# Notebook: an antibody Fv against a high-potential iron-sulfur protein

The target is the high-potential iron-sulfur protein from Comamonadaceae.

Target sequence: MVDEKEPQAVTLSYVSDASRVDKTKFPAYAAGSRCSTCALYQGAPSDASGPCPLFQGKRVAASGWCSAWAKKA

Starting antibody Fv: VH: EVQLEESGPELVRPGTSVKISCKASGYTFTRYWMGWVKQRPGHGFEWIGDIFAGIGFTTNNEKFRGKAILTADTSSSTAYMQLSSLTSEDSAVYFCARISGASYALEYWGQGTSVTVSS VL: DIVLTQAAFSNPVTLGASASISCRSSKSLLDADGTNSLYWYLQKPGQSPQLLIYQASNLHSGAPDRFSGSGSGTDFTLRISRVEAEDVGVYYCAQHSNMLYTFGGGTKLEIK

Backbone model:
């Protein structure tokens, strides 16, 4: 599991719960943005966590978010 | 105000390489994806790839594998695209565009860089 | 690959009239969250493209409110109320799927 304090997580502003996104830092943040709705997220829909290529395949929380979030089509 | 300033026009020979710059201002460069697109007369737009400037992570159109390399320099807030092994098919206008974090739209565009490959 | 099809020219329109531009997708663009990942861009003569509409129907904050988008799935329409001379250019639809973009061929707006 990715730790919010590790260097890559700090660089990406990763949080394990999207409710903690700093909206002053990210004013364009939209409700529903989380790892489980991200195009890069590699977990199954029902998983609590899944791999992310931004962290070399380490697992991120499905409820998490980072600044590189990209909407899944 | 968000601004993207691309490098000037390039006239180059076949088989050479060129590196196009896209300098960003008016926003925090490391917090956004930057996209690159190609426009040839009569061919419309082709997406080349995206780079997340904060960590240099790229997603690329497979059609441009081996042709285009995307990089970013966070200290100068500048994204780059290097095109290699140039042919006449690479003659085009190349745009950078900042991508919306919410919708993934190509939201703000550079002015374009004309590359002309001639013998 | 998803193919977006546009006619190369609009029907000519007089200044102040309405215009419509169509885009057809080879596959449904309706996402699981109920939105369509379809965008409209305008490229005026000699200029860079500008975003008009995102997610099929949402007006970009920098676009005039006489532009609107509609449609879902495979058929989409950009509508321009009260066409002005500055609206001349080529209108492109584009789609995004799993961080991959494709573009329509563009429709040139003609004023008679």
């Amino acid at each position: 599991m990715v730790d919010e304090k590790e260097p890559q997580a700090v660089t990406l502003s990763y949080v394990s719960d999207a409710s903690r996104v700093d909206k002053t830092k990210f004013p364009a943040y939209a409700a529903g943005s989380r790892c489980s709705t991200c195009a890069l997220y590699q977990g199954a829909p029902s998983d609590a966590s899944g791999p992310c290529p931004l962290f070399q395949g380490k697992r991120v929380a499905a409820s998490g978010w980072c600044s590189a979030w990209a909407k899944k089509a | 105000e968000v601004q993207l300033e691309e490098s000037g026009p390039e006239l180059v020979r076949p088989g050479t390489s060129v590196k196009i710059s896209c300098k960003a201002s008016g926003y925090t460069f490391t917090r956004y994806w930057m996209g690159w697109v190609k426009q040839r007369p009569g061919h419309g737009f082709e997406w080349i790839g995206d780079i997340f400037a904060g960590i240099g992570f790229t997603t690329n159109n497979e059609k441009f594998r081996g042709k285009a390399i995307l990089t970013a320099d966070t200290s100068s807030s500048t994204a780059y695209m290097q095109l290699s092994s140039l042919t006449s098919e690479d003659s085009a206008v190349y745009f950078c565009a900042r991508i919306s974090g919410a919708s993934y739209a190509l939201e703000y565009w550079g002015q374009g860089t004309s590359v002309t490959v001639s013998s | 690959d998803i193919v977006l099809t546009q006619a190369a020219f609009s029907n000519p329109v007089t200044l102040g009239a309405s215009a419509s531009i169509s885009c057809r997708s080879s596959k449904s663009l309706l996402d699981a969250d109920g939105t369509n990942s379809l965008y409209w861009y305008l490229q005026k003569p000699g200029q860079s493209p500008q975003l008009l509409i995102y997610q099929a129907s949402n007006l970009h904050s920098g676009a005039p409110d006489r532009f609107s988008g509609s449609g879902s799935g495979t058929d989409f329409t950009l509508r321009i109320s009260r066409v002005e001379a500055e609206d001349v250019g080529v209108y492109y639809c584009a789609q995004h799927s799993n961080m991959l973009y494709t573009f329509g061929g563009g429709t040139k707006l003609e004023i008679k």

Structures and binding changes alike are computed, the latter from a structure prediction model's view of each variant's interface; nothing here is measured. Residues are numbered sequentially along each chain.

## Trial 1: heavy W33I, heavy F52W, light D31W

With heavy W33I, heavy F52W and light D31W, the predicted affinity of the binder for the target falls a long way. In the parent sequence, here the starting design, heavy W33 (CDR-H1) packs against target L40 and A68 and hydrogen-bonds to the backbone of A68. Heavy F52 (CDR-H2) sits on L12, S67 and A68. Light D31 (CDR-L1) forms a salt bridge with K71 and rests on A73. The variant's placement is too uncertain to read new contacts. Losing the negative charge opposite K71 probably hurts, though the three mutations cannot be separated. The parent stays.

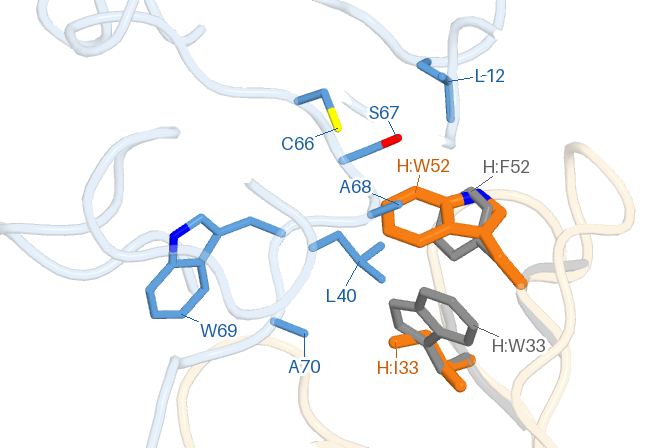
Heavy W33I and F52W, old side chains gray and new ones orange, laid onto the earlier design's pose beside target residues in blue, among them L12, L40 and A68. The close-ups each come from a single predicted structure, whose polar contacts are dashed; the text counts only contacts that most of the models share.

## Trial 2: heavy G54T, light S37R, light H96S

Heavy G54T, light S37R and light H96S, applied to this binder, yield a predicted much looser binder of the target. All three positions sit at the margin of the parent's interface. Heavy G54 (CDR-H2) grazes target T11, while light S37 (CDR-L1) and light H96 (CDR-L3) lightly touch K71 and A73. The model does not settle on a trustworthy arrangement for the variant, so its contacts stay unknown. One plausible cause is S37R, which brings a positive charge towards the positive K71. The parent is kept.

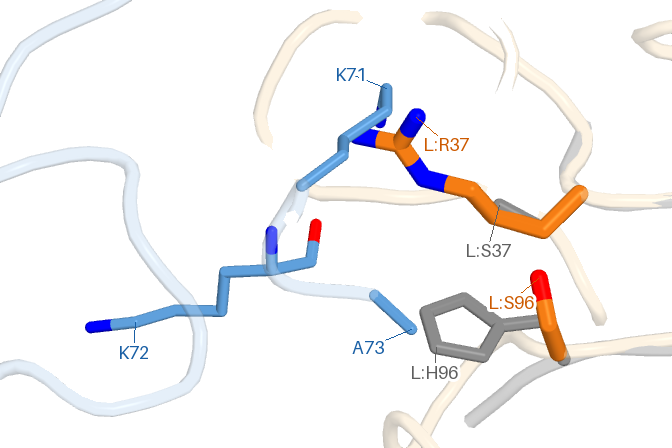
Light S37R and H96S, laid onto the earlier design's pose, with target K71, K72 and A73.

## Trial 3: heavy F52D, heavy G54Y, heavy F57I

Versus the parent sequence, the variant with heavy F52D, heavy G54Y and heavy F57I is predicted to bind far worse. All three mutations fall in CDR-H2. F52 packs on target L12, S67 and A68; F57 covers L40, P53 and L54; G54 only brushes T11. No dependable pose emerges, so what D52, Y54 and I57 touch cannot be said. An acid in place of F52 probably suits the nonpolar L12 and A68 poorly, but the other two changes may share the blame. The parent is unchanged.

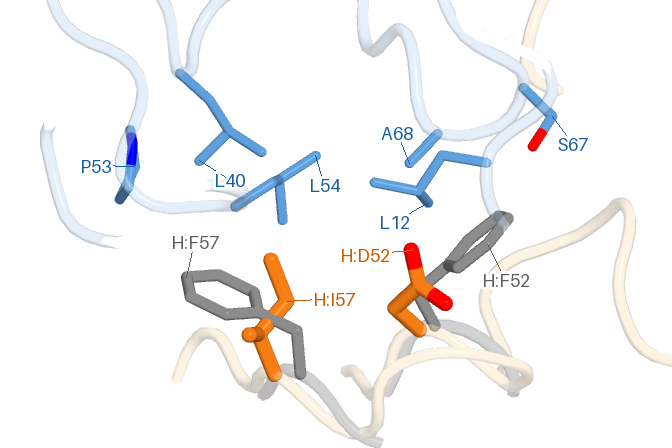
Heavy F52D and F57I, laid onto the earlier design's pose, with target residues including L12, L40, P53 and L54.

## Trial 4: heavy T59Y, heavy A102I, light S97E

Predicted binding to the target after heavy T59Y, heavy A102I and light S97E: unchanged, tentatively. Heavy T59 (CDR-H2) lightly touches target L40, and Y59 does the same. Light S97 (CDR-L3) has a similarly slight contact with A73, which E97 keeps. Heavy A102 (CDR-H3) skims A28, A30, W69 and K71; as isoleucine it packs on A28 instead. That added nonpolar contact appears to bring no net benefit in this combination. With no gain to carry forward, the parent remains.

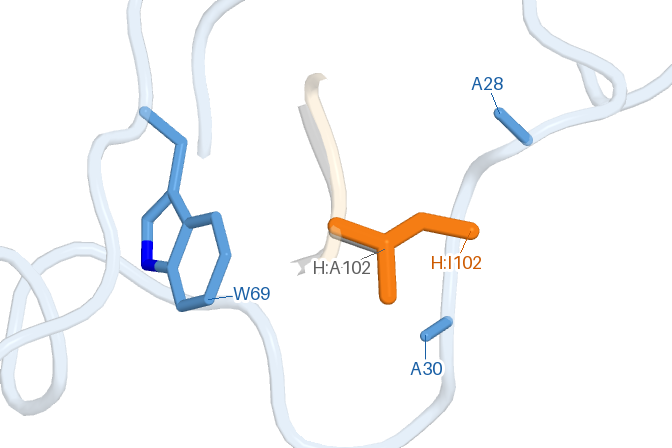
Heavy A102I with target A28, A30 and W69.

## Trial 5: heavy A102T, heavy Y104L, light D33E

Against the parent sequence, the variant with heavy A102T, heavy Y104L and light D33E loses on predicted affinity by a wide margin. In CDR-H3, A102 lightly meets target A28, A30, W69 and K71, and Y104 packs on A70. In CDR-L1, light D33 makes a salt bridge with K71. The new complex is not modelled with enough confidence to trace these contacts. D33E preserves the negative charge, so loss of charge cannot be the explanation, and nothing visible singles out one mutation. The parent stays in place.

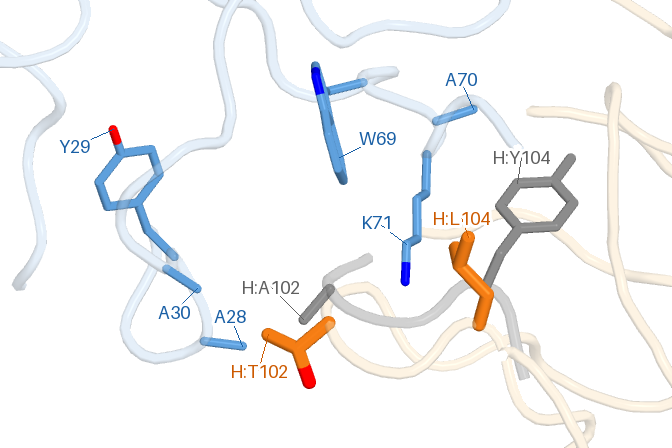
Heavy A102T and Y104L with target residues including A28, W69, A70 and K71.

## Trial 6: heavy R31N, heavy F57Y, light S97I

The binder bearing heavy R31N, heavy F57Y and light S97I is predicted to engage the target more tightly than the parent sequence does. Heavy R31 (CDR-H1) hydrogen-bonds to the backbone of target K25 and packs on K25 and F26, but its positive charge lies close to that of K25. N31 gives up the hydrogen bond and keeps F26. Y57 holds the packing on L40, P53 and L54, and I97 still touches A73 lightly. Relief of the charge repulsion at K25 may help, though the gain belongs to the set. All three mutations are carried into the new parent.

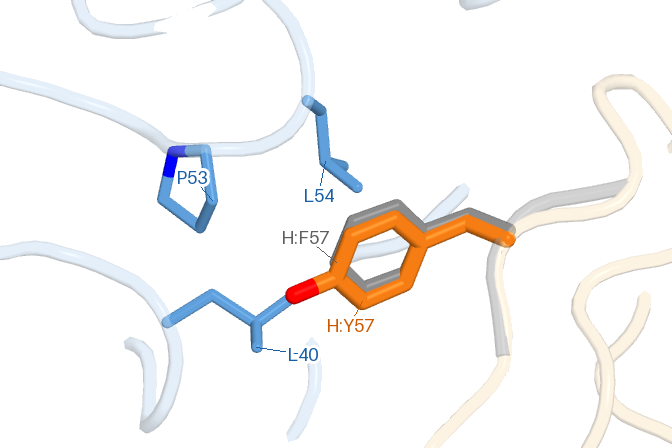
Heavy F57Y with target L40, P53 and L54.

## Trial 7: heavy G101S, heavy A102E, light D31A

With heavy G101S, heavy A102E and light D31A, the predicted affinity of the binder for the target falls sharply. In CDR-H3, S101 retains the slight contact that G101 has with target W69. E102 touches only A28, where A102 also reaches A30, W69 and K71. In CDR-L1, light A31 still packs on A73 but no longer has the salt bridge with K71. Loss of that charge pairing is a likely contributor, although the mutations come together. The parent from trial 6 stands.

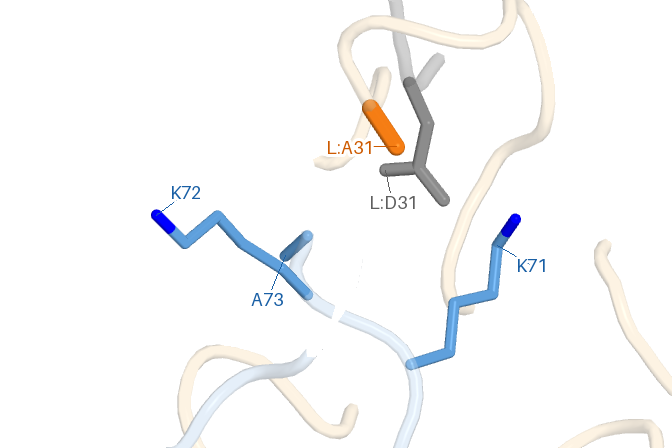
Light D31A with target K71, K72 and A73.

## Trial 8: heavy A102E, heavy Y104R, light H60Y

Heavy A102E, heavy Y104R and light H60Y, applied to this binder, yield a predicted far looser binder of the target. Yet the modelled contacts hardly move. E102 makes the same light contacts as A102 with target A28, A30, W69 and K71, and R104 packs on A70 just as Y104 does. Light residue 60 (CDR-L2) has no lasting contact with the target before or after. Elsewhere, light M99 gives up its packing on L40. That seems too small a change to account for so large a drop, which remains unexplained. The parent is retained.

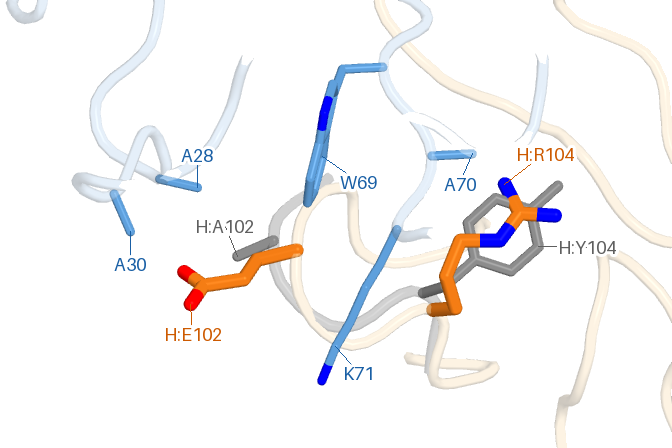
Heavy A102E and Y104R with target A28, A30, W69, A70 and K71.

## Trial 9: heavy W33D, heavy I55E, light D33Y

Versus the parent sequence, the variant with heavy W33D, heavy I55E and light D33Y is predicted to bind far worse. Heavy W33 (CDR-H1) packs on target L40 and A68 and hydrogen-bonds to the A68 backbone. Heavy I55 (CDR-H2) packs on L12 and L54, and light D33 (CDR-L1) pairs its charge with K71. The variant's pose is not reliable enough to show what replaces these contacts. Placing acids at two largely nonpolar contacts is probably costly, though D33Y also removes a useful charge. The parent does not change.

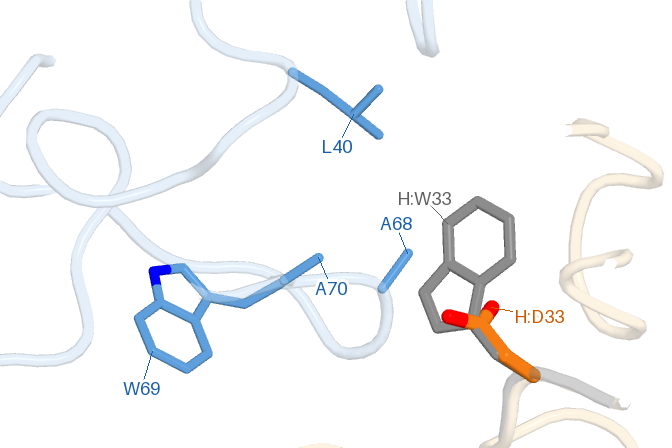
Heavy W33D, laid onto the earlier design's pose, with target L40, A68, W69 and A70.

## Trial 10: heavy A53P, heavy G54A, heavy Y104R

Predicted binding to the target after heavy A53P, heavy G54A and heavy Y104R: improved, tentatively. In CDR-H2, residue 53 has no steady contact with the target either way, and A54 grazes T11 as G54 does. In CDR-H3, R104 keeps the packing on A70. Away from the mutations, light N98 gains a backbone-to-backbone hydrogen bond with A73, while light M99 loses its packing on L40. The new hydrogen bond may help, but the contacts do not settle the matter. Y104R also features in trial 8's large drop, so its effect seems to depend on its company. All three mutations join the parent.

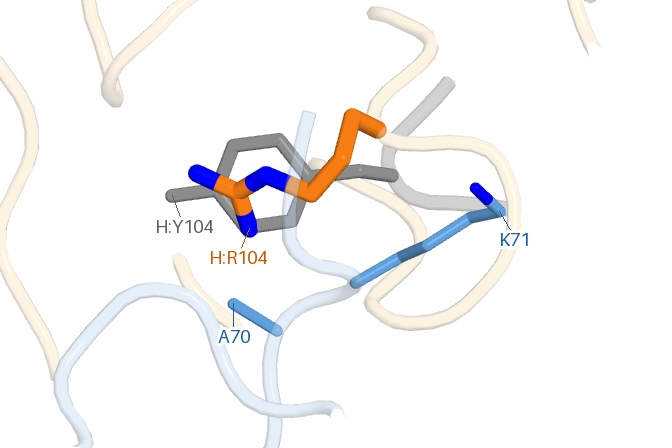
Heavy Y104R with target A70 and K71.

## Trial 11: heavy G101S, heavy A102E, light H60Y

Against the parent sequence, the variant with heavy G101S, heavy A102E and light H60Y ties on predicted affinity. In the parent, heavy G101 (CDR-H3) makes a backbone-to-backbone hydrogen bond with target K71. S101 loses it and only skims W69 and K71. E102 now packs on A30, where A102 has light contacts with A30, W69 and K71. Light residue 60 stays clear of the target. The G101 hydrogen bond therefore looks dispensable, at least in this combination. The parent goes forward unaltered.

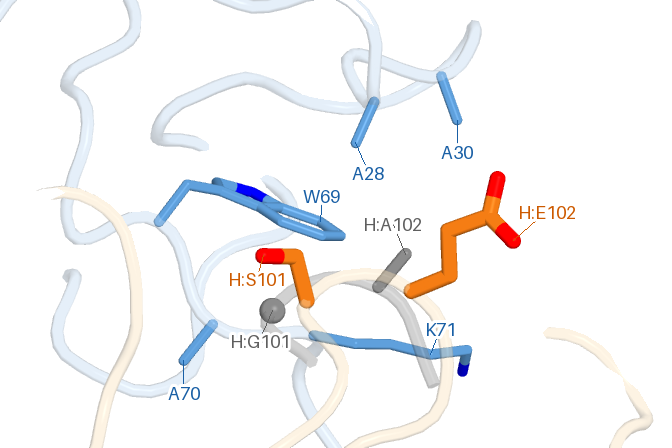
Heavy G101S and A102E with target residues including A28, A30, W69 and K71.

## Trial 12: heavy G101S, light D31A, light L100R

The binder bearing heavy G101S, light D31A and light L100R is predicted to engage the target far less tightly than the parent sequence does. S101 gives up the backbone hydrogen bond with target K71 and lightly meets A28 and W69. Light A31 packs on K71 but cannot form the salt bridge that D31 makes. Light residue 100 (CDR-L3) has no steady target contact in either version, and the hydrogen bond between light N98 and A73 disappears. New packing by heavy A102 on A28, heavy R104 on K71 and light A32 on T37 does not compensate. The missing charge at light 31 is again a likely factor. The parent holds.

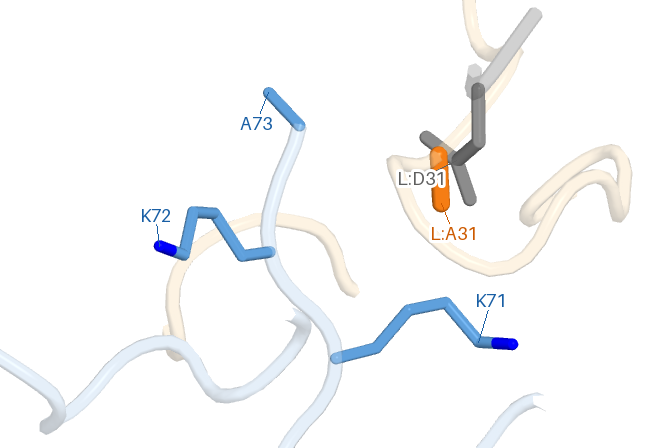
Light D31A, with the old binder laid onto the new pose, beside target K71, K72 and A73.

## Trial 13: heavy G101S, heavy A102E, light S37A

With heavy G101S, heavy A102E and light S37A, the predicted affinity of the binder for the target stays about where it was. S101 again lacks the backbone hydrogen bond with target K71 and only brushes W69. E102 has a slight contact with K71. Light A37 (CDR-L1) touches A73 as lightly as S37 does, while nearby light T35 loses its hydrogen bond to K71. The polar group of S37 seems to matter little here. The parent carries on as before.

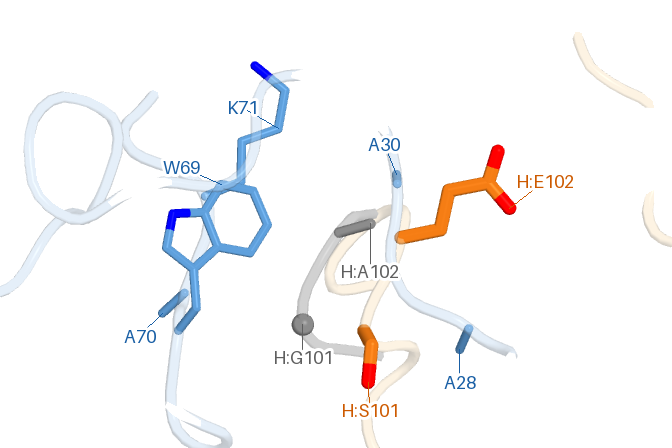
Heavy G101S and A102E with target residues including A30, W69, A70 and K71.

## Trial 14: heavy Y57E, heavy G101F, light N98R

Heavy Y57E, heavy G101F and light N98R, applied to this binder, yield a predicted much looser binder of the target. Heavy Y57 (CDR-H2) packs on target L40, P53 and L54; E57 keeps only L54. Heavy F101 (CDR-H3) trades the backbone hydrogen bond with K71 for broad packing on A28, Y29, S33, W65 and W69. Light R98 (CDR-L3) loses the backbone hydrogen bond with A73 and retains a slight touch. An acid probably suits the nonpolar patch under residue 57 badly, and the new phenylalanine contacts do not rescue the set. The parent stays.

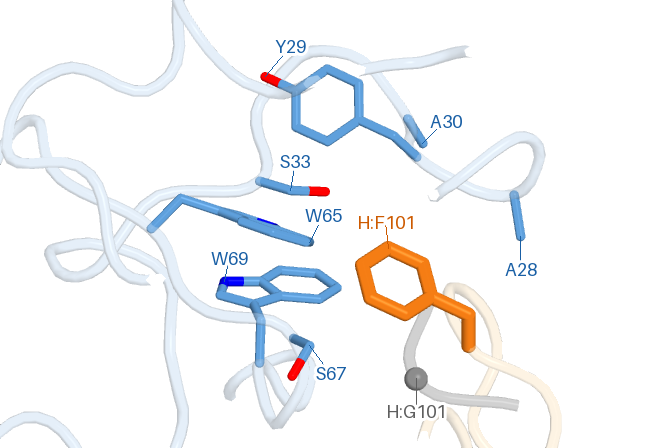
Heavy G101F with target residues including A28, Y29, W65 and W69.

## Trial 15: heavy N31E, heavy F52W, light S37R

Versus the parent sequence, the variant with heavy N31E, heavy F52W and light S37R is predicted to bind far worse. Heavy N31 (CDR-H1) packs on target F26, heavy F52 (CDR-H2) on L12, S67 and A68, and light S37 (CDR-L1) lightly touches A73. The modelled complex is too doubtful to give their replacements any contacts. Tryptophan is aromatic like phenylalanine but larger, so it may fit poorly at position 52; the other mutations could matter as much. The parent is left alone.

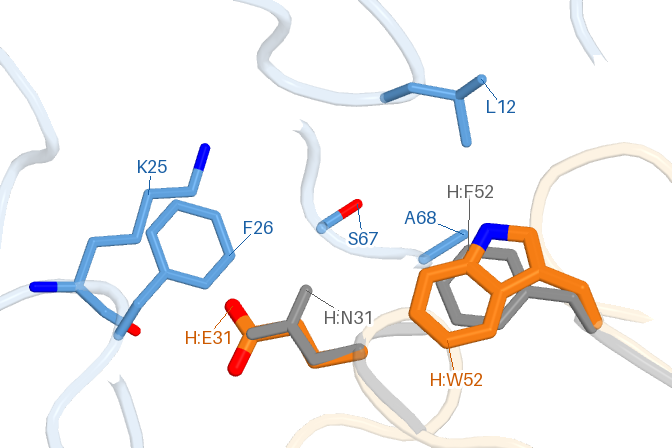
Heavy N31E and F52W, laid onto the earlier design's pose, with target residues including L12, K25, F26 and A68.

## Trial 16: heavy A54T, heavy R104M, light D31R

Predicted binding to the target after heavy A54T, heavy R104M and light D31R: strongly reduced, tentatively. Heavy T54 (CDR-H2) brushes target T11 and L12, and heavy M104 (CDR-H3) keeps the packing on A70. Light R31 (CDR-L1) packs on K71 and A73, but the salt bridge gives way to two positive charges close together. The hydrogen bonds from light T35 to K71 and between light N98 and A73 are also lost. Charge repulsion at K71 is the likeliest single reason, though not an isolated one. The parent is kept.

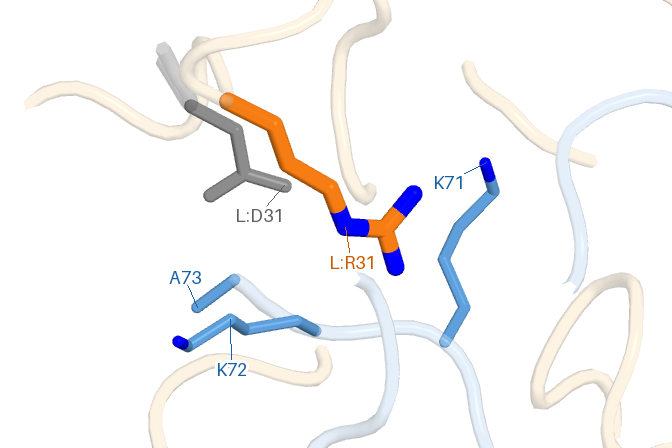
Light D31R with target K71, K72 and A73.

## Trial 17: heavy F52D, heavy G101D, light S37T

Against the parent sequence, the variant with heavy F52D, heavy G101D and light S37T loses heavily on predicted affinity. Heavy F52 (CDR-H2) packs on target L12, S67 and A68, heavy G101 (CDR-H3) shares a backbone-to-backbone hydrogen bond with K71, and light S37 (CDR-L1) grazes A73. The prediction gives no firm placement from which to read the new contacts. As in trial 3, an acid at position 52 is probably a poor match for L12 and A68, but its partners are not cleared. The parent remains.

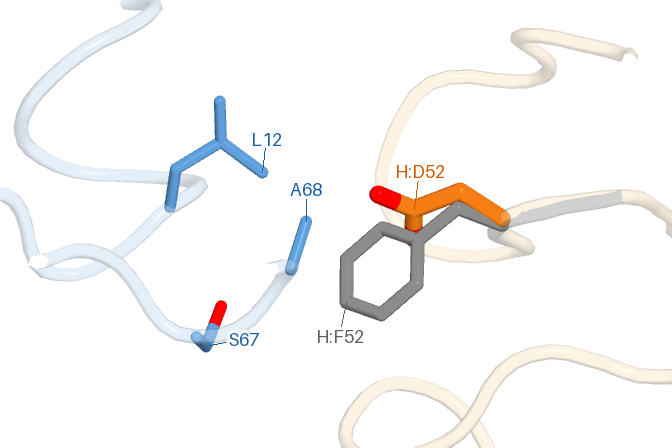
Heavy F52D, laid onto the earlier design's pose, with target L12, S67 and A68.

## The best design

The best design is the parent set in trial 10. It carries heavy R31N, A53P, G54A, F57Y and Y104R with light S97I, and is predicted to bind far better than the starting design.

Best antibody Fv: VH: EVQLEESGPELVRPGTSVKISCKASGYTFTNYWMGWVKQRPGHGFEWIGDIFPAIGYTTNNEKFRGKAILTADTSSSTAYMQLSSLTSEDSAVYFCARISGASRALEYWGQGTSVTVSS VL: DIVLTQAAFSNPVTLGASASISCRSSKSLLDADGTNSLYWYLQKPGQSPQLLIYQASNLHSGAPDRFSGSGSGTDFTLRISRVEAEDVGVYYCAQHINMLYTFGGGTKLEIK

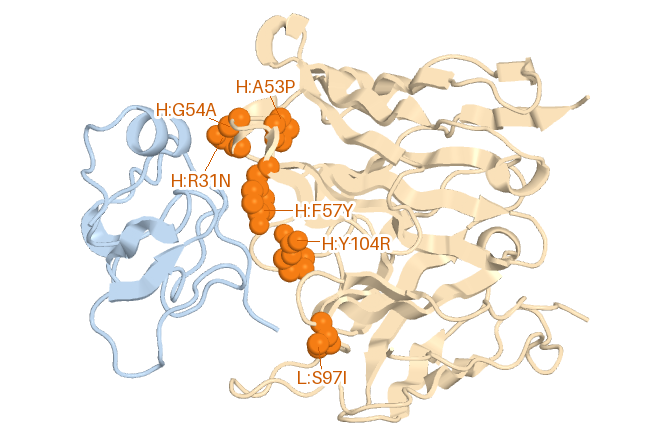
The whole complex, target pale blue and binder pale orange, with the side chains that differ from the start as orange spheres.

## What this target wants from a binder

The predictions favor a nonpolar, largely aromatic heavy-chain surface beside an acidic light-chain CDR-L1. Heavy W33, F52, I55 and residue 57 cover target L12, L40, P53, L54 and A68. Every variant that changes W33, F52 or I55 falls far, always in company, so keeping them is the safer choice. Position 57 accepts tyrosine within an improved set, while isoleucine and glutamate appear only in losing ones.

On the light chain, negative charge facing K71 is the clearest need. Replacing D31 with tryptophan, alanine or arginine always accompanies a large predicted loss. D33 also pairs with K71, and even D33E appears in a losing set, so aspartate is the cautious choice there.

Near K25, asparagine at heavy 31 is favored as part of a set, perhaps because it avoids arginine's like charge. The rim is more forgiving: heavy G101S and A102E are tolerated together in trials 11 and 13, as is light S37A in the latter. Heavy R104 belongs to the best design, but its benefit is not isolated.

The predictions advise against acids in the nonpolar heavy-chain patch and extra positive charge near K71. They also caution that added packing alone, as with heavy G101F, need not bring tighter predicted binding.